User: The target is thioredoxin from Sphaerotilaceae: MKAVLEARNDSHAREVLALEDDRPTLVDFAATWCGPCQGLAPVLESFAQSRGDSLRVLKIDIDACPDLTREVGIRSVPTLLLVRNGEVLASRLGAASSGELGRFVDGVLA
The starting design is a 66-residue minibinder: GPDDPEYYQSPEFIEEYNRLLERKGERFRELLRSGKPLTPEQRREFEELAGEVYDEVARRIERRKQ

Structure prediction before any mutation:
């Protein structure tokens, strides 16, 4: 069972990012043609499973969600955002190890 | 340079971006609460904020080369 939710399109991604349930969402803007994105995927899945209900993890394919990608201003993939209650709390570029993901998330939410 | 889309994929840019934002944590404001597409005004505001971050990172990189 996969813990990482994949956005179907712009509308679906917007619905998830607009949730105001205090559960933060770690967002991965990615592309199928992006080698580092492919390397990040299994790391992100494992991280999502380890965090369980404390963290929602959403993968956004920039080609499937072009309007949101442009509106957010994504210029590099992969790009990670941390979102909570409709607010972007932080961003990070490039692939990450599980330790780097933990520091990113915990450094912001603490 | 910064006019080249590949510039933003470079390891140098990525490292500097992450160094800058790791400390600030809250760079982007959010306009996604409605679950609807951004209005033209909201889109422009968000794009300007995103652009300001990229421009600052680029300025830091270019200053180091002087």
């Amino acid at each position: 069972m996969k813990a990482v939710l994949e956005a179907r399109n712009d509308s679906h991604a917007r619905e998830v990012l607009a949730l105001e349930d205090d559960r933060p969402t770690l967002v991965d803007f990615a592309a199928t043609w992006c080698g580092p994105c492919q390397g990040l995927a299994p790391v992100l899945e494992s991280f999502a499973q380890s965090r369980g209900d404390s963290l929602r993890v959403l993968k956004i394919d920039i080609d499937a969600c072009p309007d949101l990608t442009r509106e957010v201003g994504i210029r590099s993939v992969p790009t990670l955002l941390l979102v909570r209650n409709g607010e972007v709390l932080a961003s990070r570029l490039g692939a990450a190890s599980s330790g780097e993901l933990g520091r990113f998330v915990d450094g912001v939410l603490a | 340079g910064p006019d080249d889309p590949e510039y933003y994929q470079s390891p140098e840019f990525i490292e500097e971006y992450n160094r800058l934002l790791e400390r600030k944590g809250e760079r982007f404001r959010e306009l996604l609460r409605s679950g609807k597409p951004l209005t033209p005004e909201q889109r422009r505001e968000f794009e300007e904020l995103a652009g300001e971050v990229y421009d600052e990172v680029a300025r830091r990189i270019e200053r180091r080369k002087q």
Which part of the target is in question?

Model: The strand from target Glu87 to Leu93, the stretch from Glu71 to Val77, and the chain's end around Val108. Every complex here is a computer model, and every binding outcome is a prediction drawn from it. The starting design, our first baseline, has no reliable placement on the target.

User: So no contacts can be assigned yet. What about aspartate in place of both binder Glu30 and Leu32?

Model: That is a predicted loss. The mutant is also unplaced, so contacts offer no explanation.

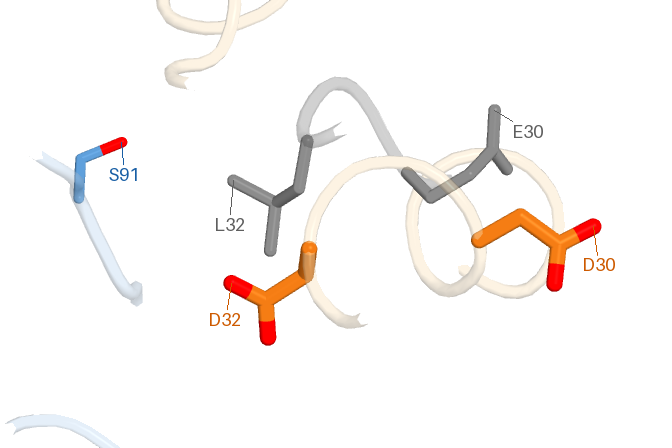
Aspartates in place of Glu30 and Leu32 near target Ser91, with old side chains gray, new ones orange and target residues blue. These views use one predicted model apiece and draw its polar contacts as dashes; the text goes by what most predictions agree on, which may be fewer bonds.

User: Tryptophan in place of Asn18, with histidine in place of Leu31?

Model: The pair is predicted to be harmful, and the binder's position remains uncertain.

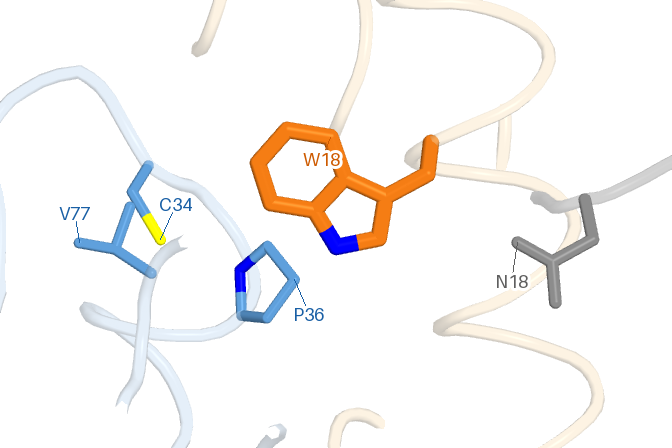
Tryptophan in place of Asn18, with target Cys34, Pro36 and Val77.

User: Methionine in place of Phe28, and aspartate in place of Glu47?

Model: Another predicted loss, with no dependable interface to interpret.

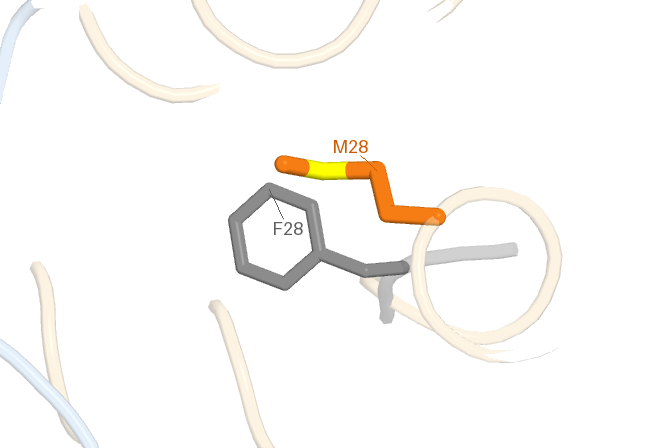
Methionine in place of Phe28, with no target residue near enough to draw.

User: Glutamine in place of Ile14, and alanine in place of Glu48?

Model: This brings a predicted gain and becomes the baseline. The binder now settles on the target, with Gln14 against target Leu93 and Ala48 making no lasting contact. Either edit could be responsible.

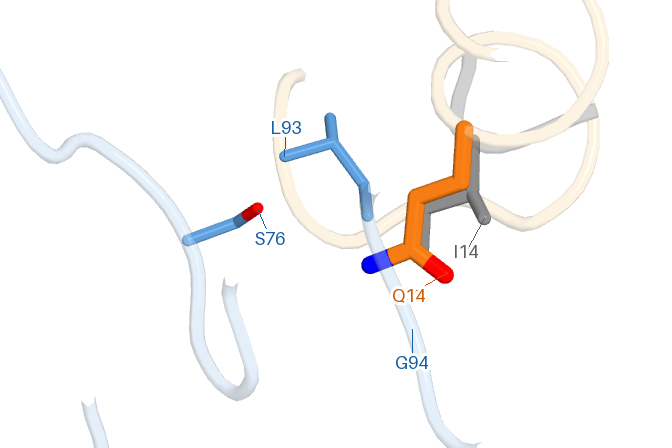
Glutamine in place of Ile14, with target Ser76, Leu93 and Gly94.

User: Binder Gln9 hydrogen-bonds to target Ser76 and the Val77 backbone, Lys24 rests on target Val88, and Tyr54 bonds to the backbone of target Gly73 and Arg75. What about valine in place of Gln9, methionine in place of Lys24 and phenylalanine in place of Tyr54?

Model: A large predicted loss follows, and the placement becomes unreliable. Valine and phenylalanine cannot make those side-chain hydrogen bonds, but the three edits cannot be judged separately.

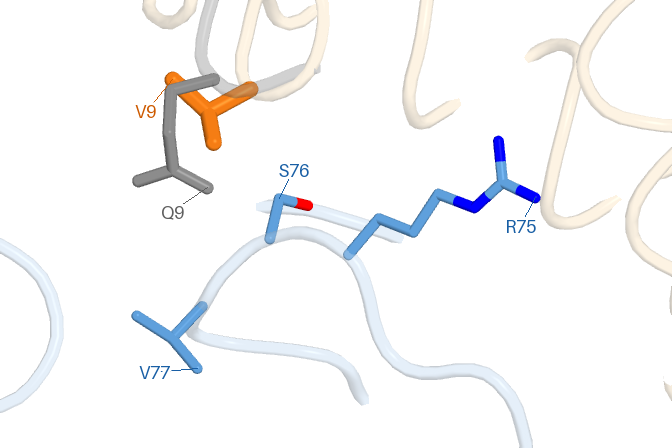
Valine in place of Gln9, with target Arg75, Ser76 and Val77.

User: Binder Tyr8 lies against target Arg75 and hydrogen-bonds to it, while its backbone bonds to target Ser76. What of glutamine in place of Tyr8, with isoleucine in place of its neighbor Gln9?

Model: They are predicted to be very harmful, leaving no clear binding position. Both mutants that make position 9 hydrophobic fare badly, suggesting that the target loop needs the glutamine's amide, though neither isolates it.

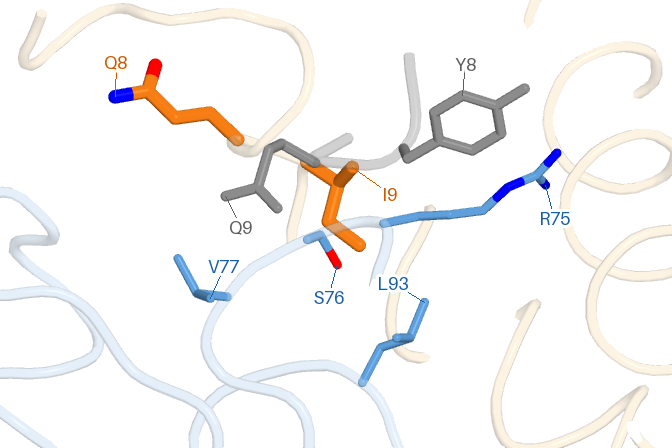
Isoleucine in place of Gln9 and glutamine in place of Tyr8, with target Arg75, Ser76, Val77 and Leu93.

User: Next, isoleucine in place of Lys24, which touches target Val88, and histidine in place of Leu32, which sits among target Leu17, Val83, Gly86 and Glu87.

Model: The predicted loss is large, and the docking is uncertain. Histidine may suit that partly greasy patch poorly, or branched isoleucine may fit worse than flexible lysine.

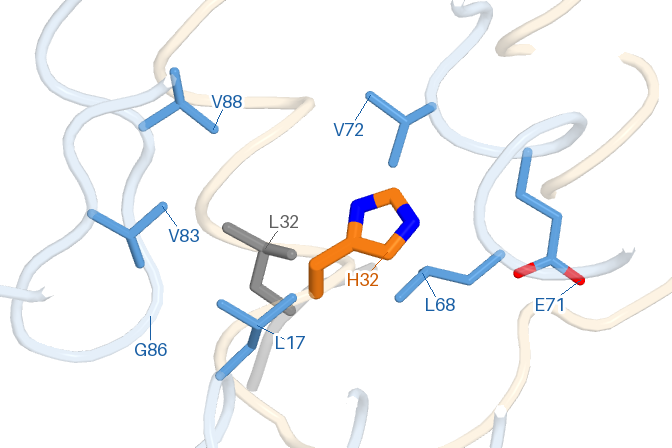
Histidine in place of Leu32, with target residues including Leu17, Val83 and Gly86.

User: Binder Tyr17, in the second helix, hydrogen-bonds to target Ser91 and lies along Ser91, Arg92 and Leu93. What about asparagine in place of Tyr17?

Model: Alone, it causes a large predicted loss, and the model no longer places the binder with confidence. Asparagine can hydrogen-bond, but probably lacks the reach and broad ring needed to cover this strand.

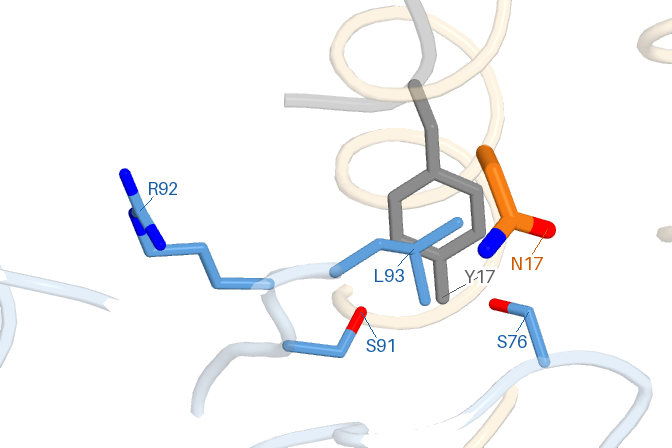
Asparagine in place of Tyr17, with target Ser76, Ser91, Arg92 and Leu93.

User: Binder Leu31 touches target Glu71 and Val72, and Arg43 touches target Glu71 near the like-charged Arg70. How about methionine in place of Leu31 and glutamine in place of Arg43?

Model: Together they are predicted to be harmful, with no trustworthy placement. Any relief of charge repulsion appears outweighed, perhaps by disturbed packing.

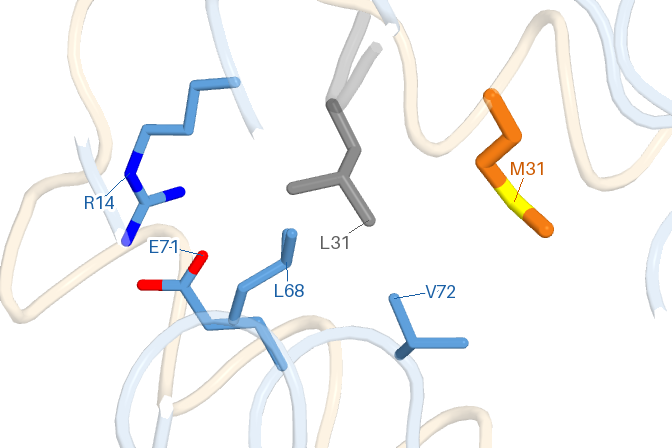
Methionine in place of Leu31, with target Arg14, Leu68, Glu71 and Val72.

User: Binder Pro5 grazes target Arg75, and Tyr54 leans on it while bonding to the loop's backbone. Glutamine in place of Pro5, and arginine in place of Tyr54?

Model: That gives a large predicted loss and no settled position. Trading a ring for a positive charge beside target Arg75 is a plausible cause, though the proline may also matter.

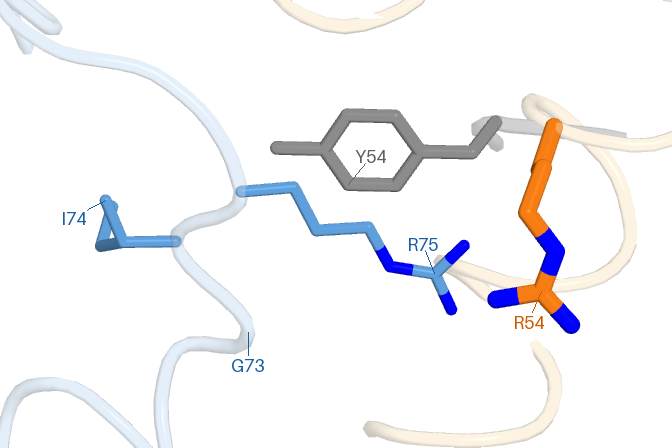
Arginine in place of Tyr54, with target Gly73, Ile74 and Arg75.

User: Binder Leu32 still occupies the patch around target Val83, and Glu47 just brushes target Arg70 and Glu71. What about arginine in place of Leu32 and phenylalanine in place of Glu47?

Model: The pair is predicted to be helpful and is carried forward. The binder shifts: Phe47 meets target Val72, and Arg32 lies on target Leu89 and Val108, despite the nearby positive Arg84. Binder Asn18, Leu21 and Arg43 pick up target Leu93, Ser91 and Glu87, respectively, while Tyr8 loses its bond to target Arg75 and Tyr17 leaves target Ser91. The new hydrophobic contacts may help, but the rearrangement obscures each edit's share.

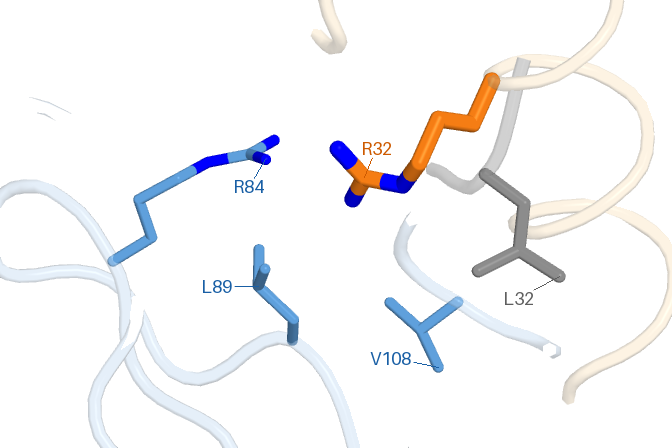
Arginine in place of Leu32, with target Arg84, Leu89 and Val108.

User: Now glutamine in place of both that Arg32 and Pro5, which currently has no lasting target contact?

Model: Here the predicted loss is large, and the placement is doubtful. Glutamine may not reproduce arginine's long reach. However, both mutants lacking Pro5 fare badly, so the proline could be shaping the first helix.

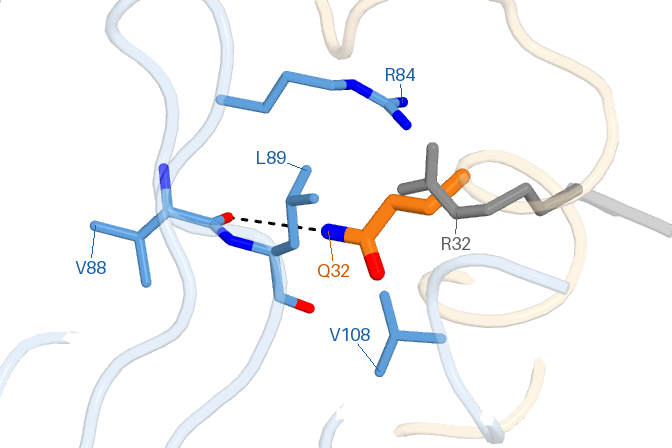
Glutamine in place of Arg32, with target Arg84, Val88, Leu89 and Val108.

User: What about histidine in place of Arg43, in the third helix, which rests against target Glu87?

Model: This single edit yields a predicted gain and sets the new baseline. His43 keeps the packing and adds a hydrogen bond to target Glu87, which probably explains the benefit.

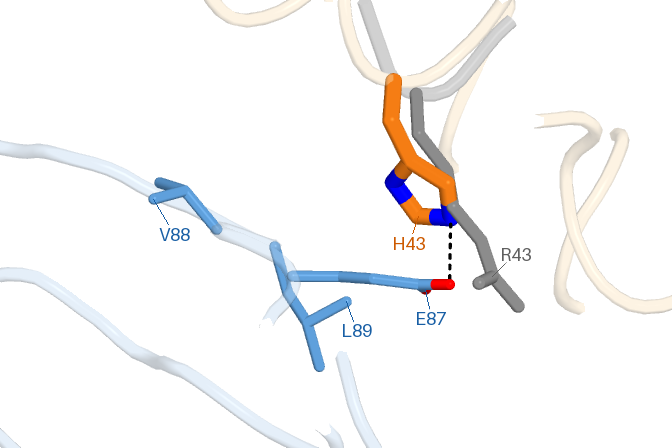
Histidine in place of Arg43, with target Glu87, Val88 and Leu89.

User: Binder Leu21 touches target Ser91, His43 bonds to target Glu87, and Tyr54 bonds to the target Arg75 backbone while contacting Arg75 and Leu93. What of glutamate in place of Leu21, arginine in place of His43 and phenylalanine in place of Tyr54?

Model: The combination is a predicted gain, and all three edits enter the baseline. Glu21 hydrogen-bonds to both side chain and backbone of target Ser91. Arg43 now forms a salt bridge with target Glu87, so what seems to count there is a polar bond, whichever residue supplies it. Phe54 packs against target Ile74, Arg75 and Leu93, making the hydroxyl look dispensable in this setting. Binder Tyr17 regains target Ser91 and Arg29 bonds to the target Gly107 backbone, while Gln14, Asn18 and Arg32 give up some contacts. No one edit can take the credit.

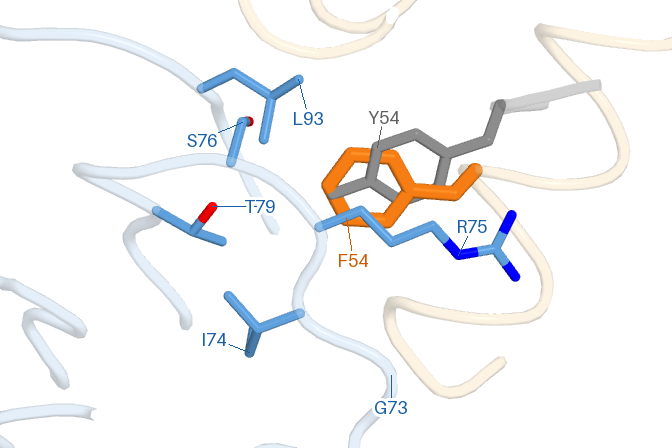
Phenylalanine in place of Tyr54, with target residues including Ile74, Arg75 and Leu93.

User: Binder Ala48 skims target Val88, and Ala50 makes a backbone-to-backbone hydrogen bond with target Val72. Glycine in place of Ala48, and leucine in place of Ala50?

Model: These are predicted to be harmful. Gly48 has no persistent contact. Leu50 reaches target Val72 and Leu81, but binder positions 50 and 51 lose their backbone bonds to Val72, and Phe54 leaves target Ile74. Leucine's bulk may hold the backbones apart, and glycine may loosen the preceding loop.

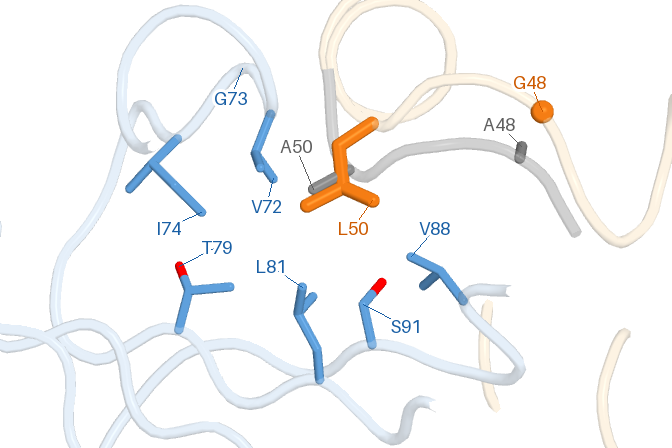
Leucine in place of Ala50 and glycine in place of Ala48, with target residues including Val72, Ile74, Leu81 and Val88.

User: Binder Gln14 touches target Leu93, and Arg32 now bonds to the backbone of target Val108 and Ala110. How about phenylalanine in place of Gln14 and leucine in place of Arg32?

Model: The pair is predicted to be harmless but no better, so the baseline stands. Phe14 spreads over target Ser76, Leu93 and Gly94, and Tyr8 regains its bond to target Arg75, while Leu32 loses touch with the target. These changes may cancel, or each may matter little.

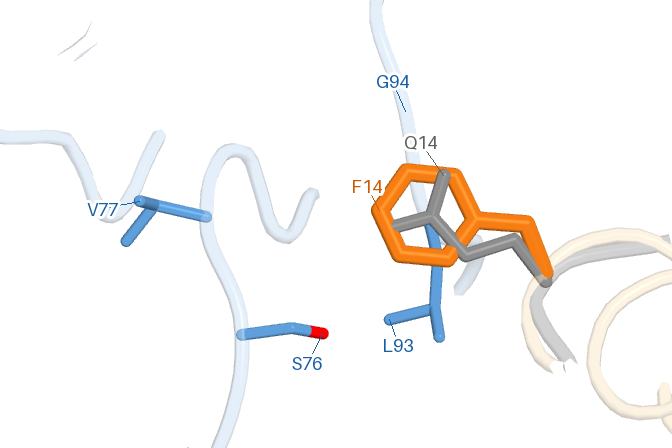
Phenylalanine in place of Gln14, with target Ser76, Val77, Leu93 and Gly94.

User: Binder Arg43 pairs with target Glu87, and the Gly51 backbone bonds to target Val72. Asparagine in place of Arg43, and glutamate in place of Gly51?

Model: A large loss is predicted. Glu51 keeps its backbone bond and gains a salt bridge to target Arg75, but Asn43 makes no steady contact. Binder Tyr8 and Ala50 also lose their backbone bonds to target Ser76 and Val72, though Tyr8 bonds to Arg75. Asparagine is probably too short, and a side chain at position 51 may strain the close fit.

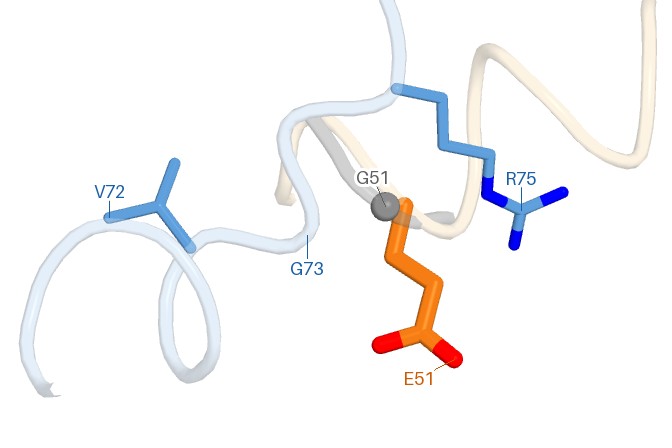
Glutamate in place of Gly51, with target Val72, Gly73 and Arg75.

User: Binder Asn18 rests on target Arg92 and hydrogen-bonds to the target Leu93 backbone. What about isoleucine in place of Asn18?

Model: By itself, it is predicted to be very harmful, and the placement becomes unreliable. The exposed strand backbone probably needs a polar partner, which branched, hydrophobic isoleucine cannot provide.

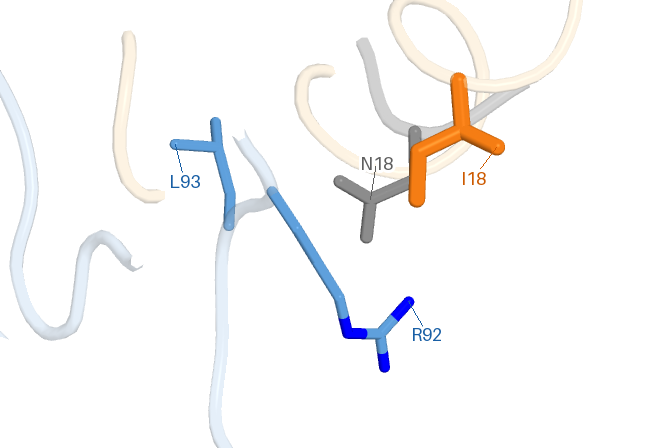
Isoleucine in place of Asn18, with target Arg92 and Leu93.

User: Which design comes out best, and what does this target want?

Model: The best is the baseline that introduced Glu21 and Phe54: GPDDPEYYQSPEFQEEYNRLEERKGERFRELRRSGKPLTPEQRREFFALAGEVFDEVARRIERRKQ
It also carries Gln14, Arg32, Phe47 and Ala48, with the original Arg43 restored. Its modeled interface is confident, and its predicted gain over the start is large.

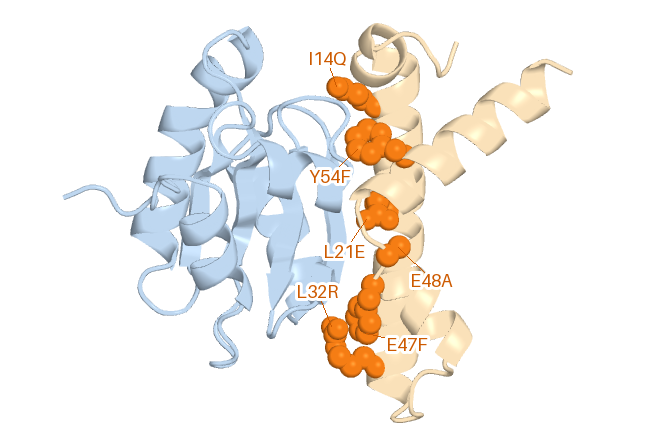
The final complex, with the target pale blue, the binder pale orange and side chains that differ from the start as orange spheres.

The predictions favor a binder helix that covers target Ser91 to Leu93 and satisfies their polar groups, using tyrosine at 17, asparagine at 18 and glutamate at 21. Single edits support Tyr17 and Asn18, as well as a side chain at 43 that can reach and bond to target Glu87, such as histidine or arginine.

The remaining preferences rest on combined edits and modeled contacts. Along the target's Val72 to Val77 stretch, they favor rings at binder positions 8 and 54, an amide at 9, Asp55 opposite target Arg75, and small residues at 50 and 51 that let the backbones meet. Phe47 covers target Glu87 and Leu89, and Arg29 and Arg32 reach the backbone at the target's end, although positions 14 and 32 show some latitude together.

The predictions argue against shrinking Tyr17, putting hydrophobic residues at 9 or 18, setting a positive charge at 54, replacing Pro5 with glutamine, or crowding 50 and 51 at the expense of backbone hydrogen bonds.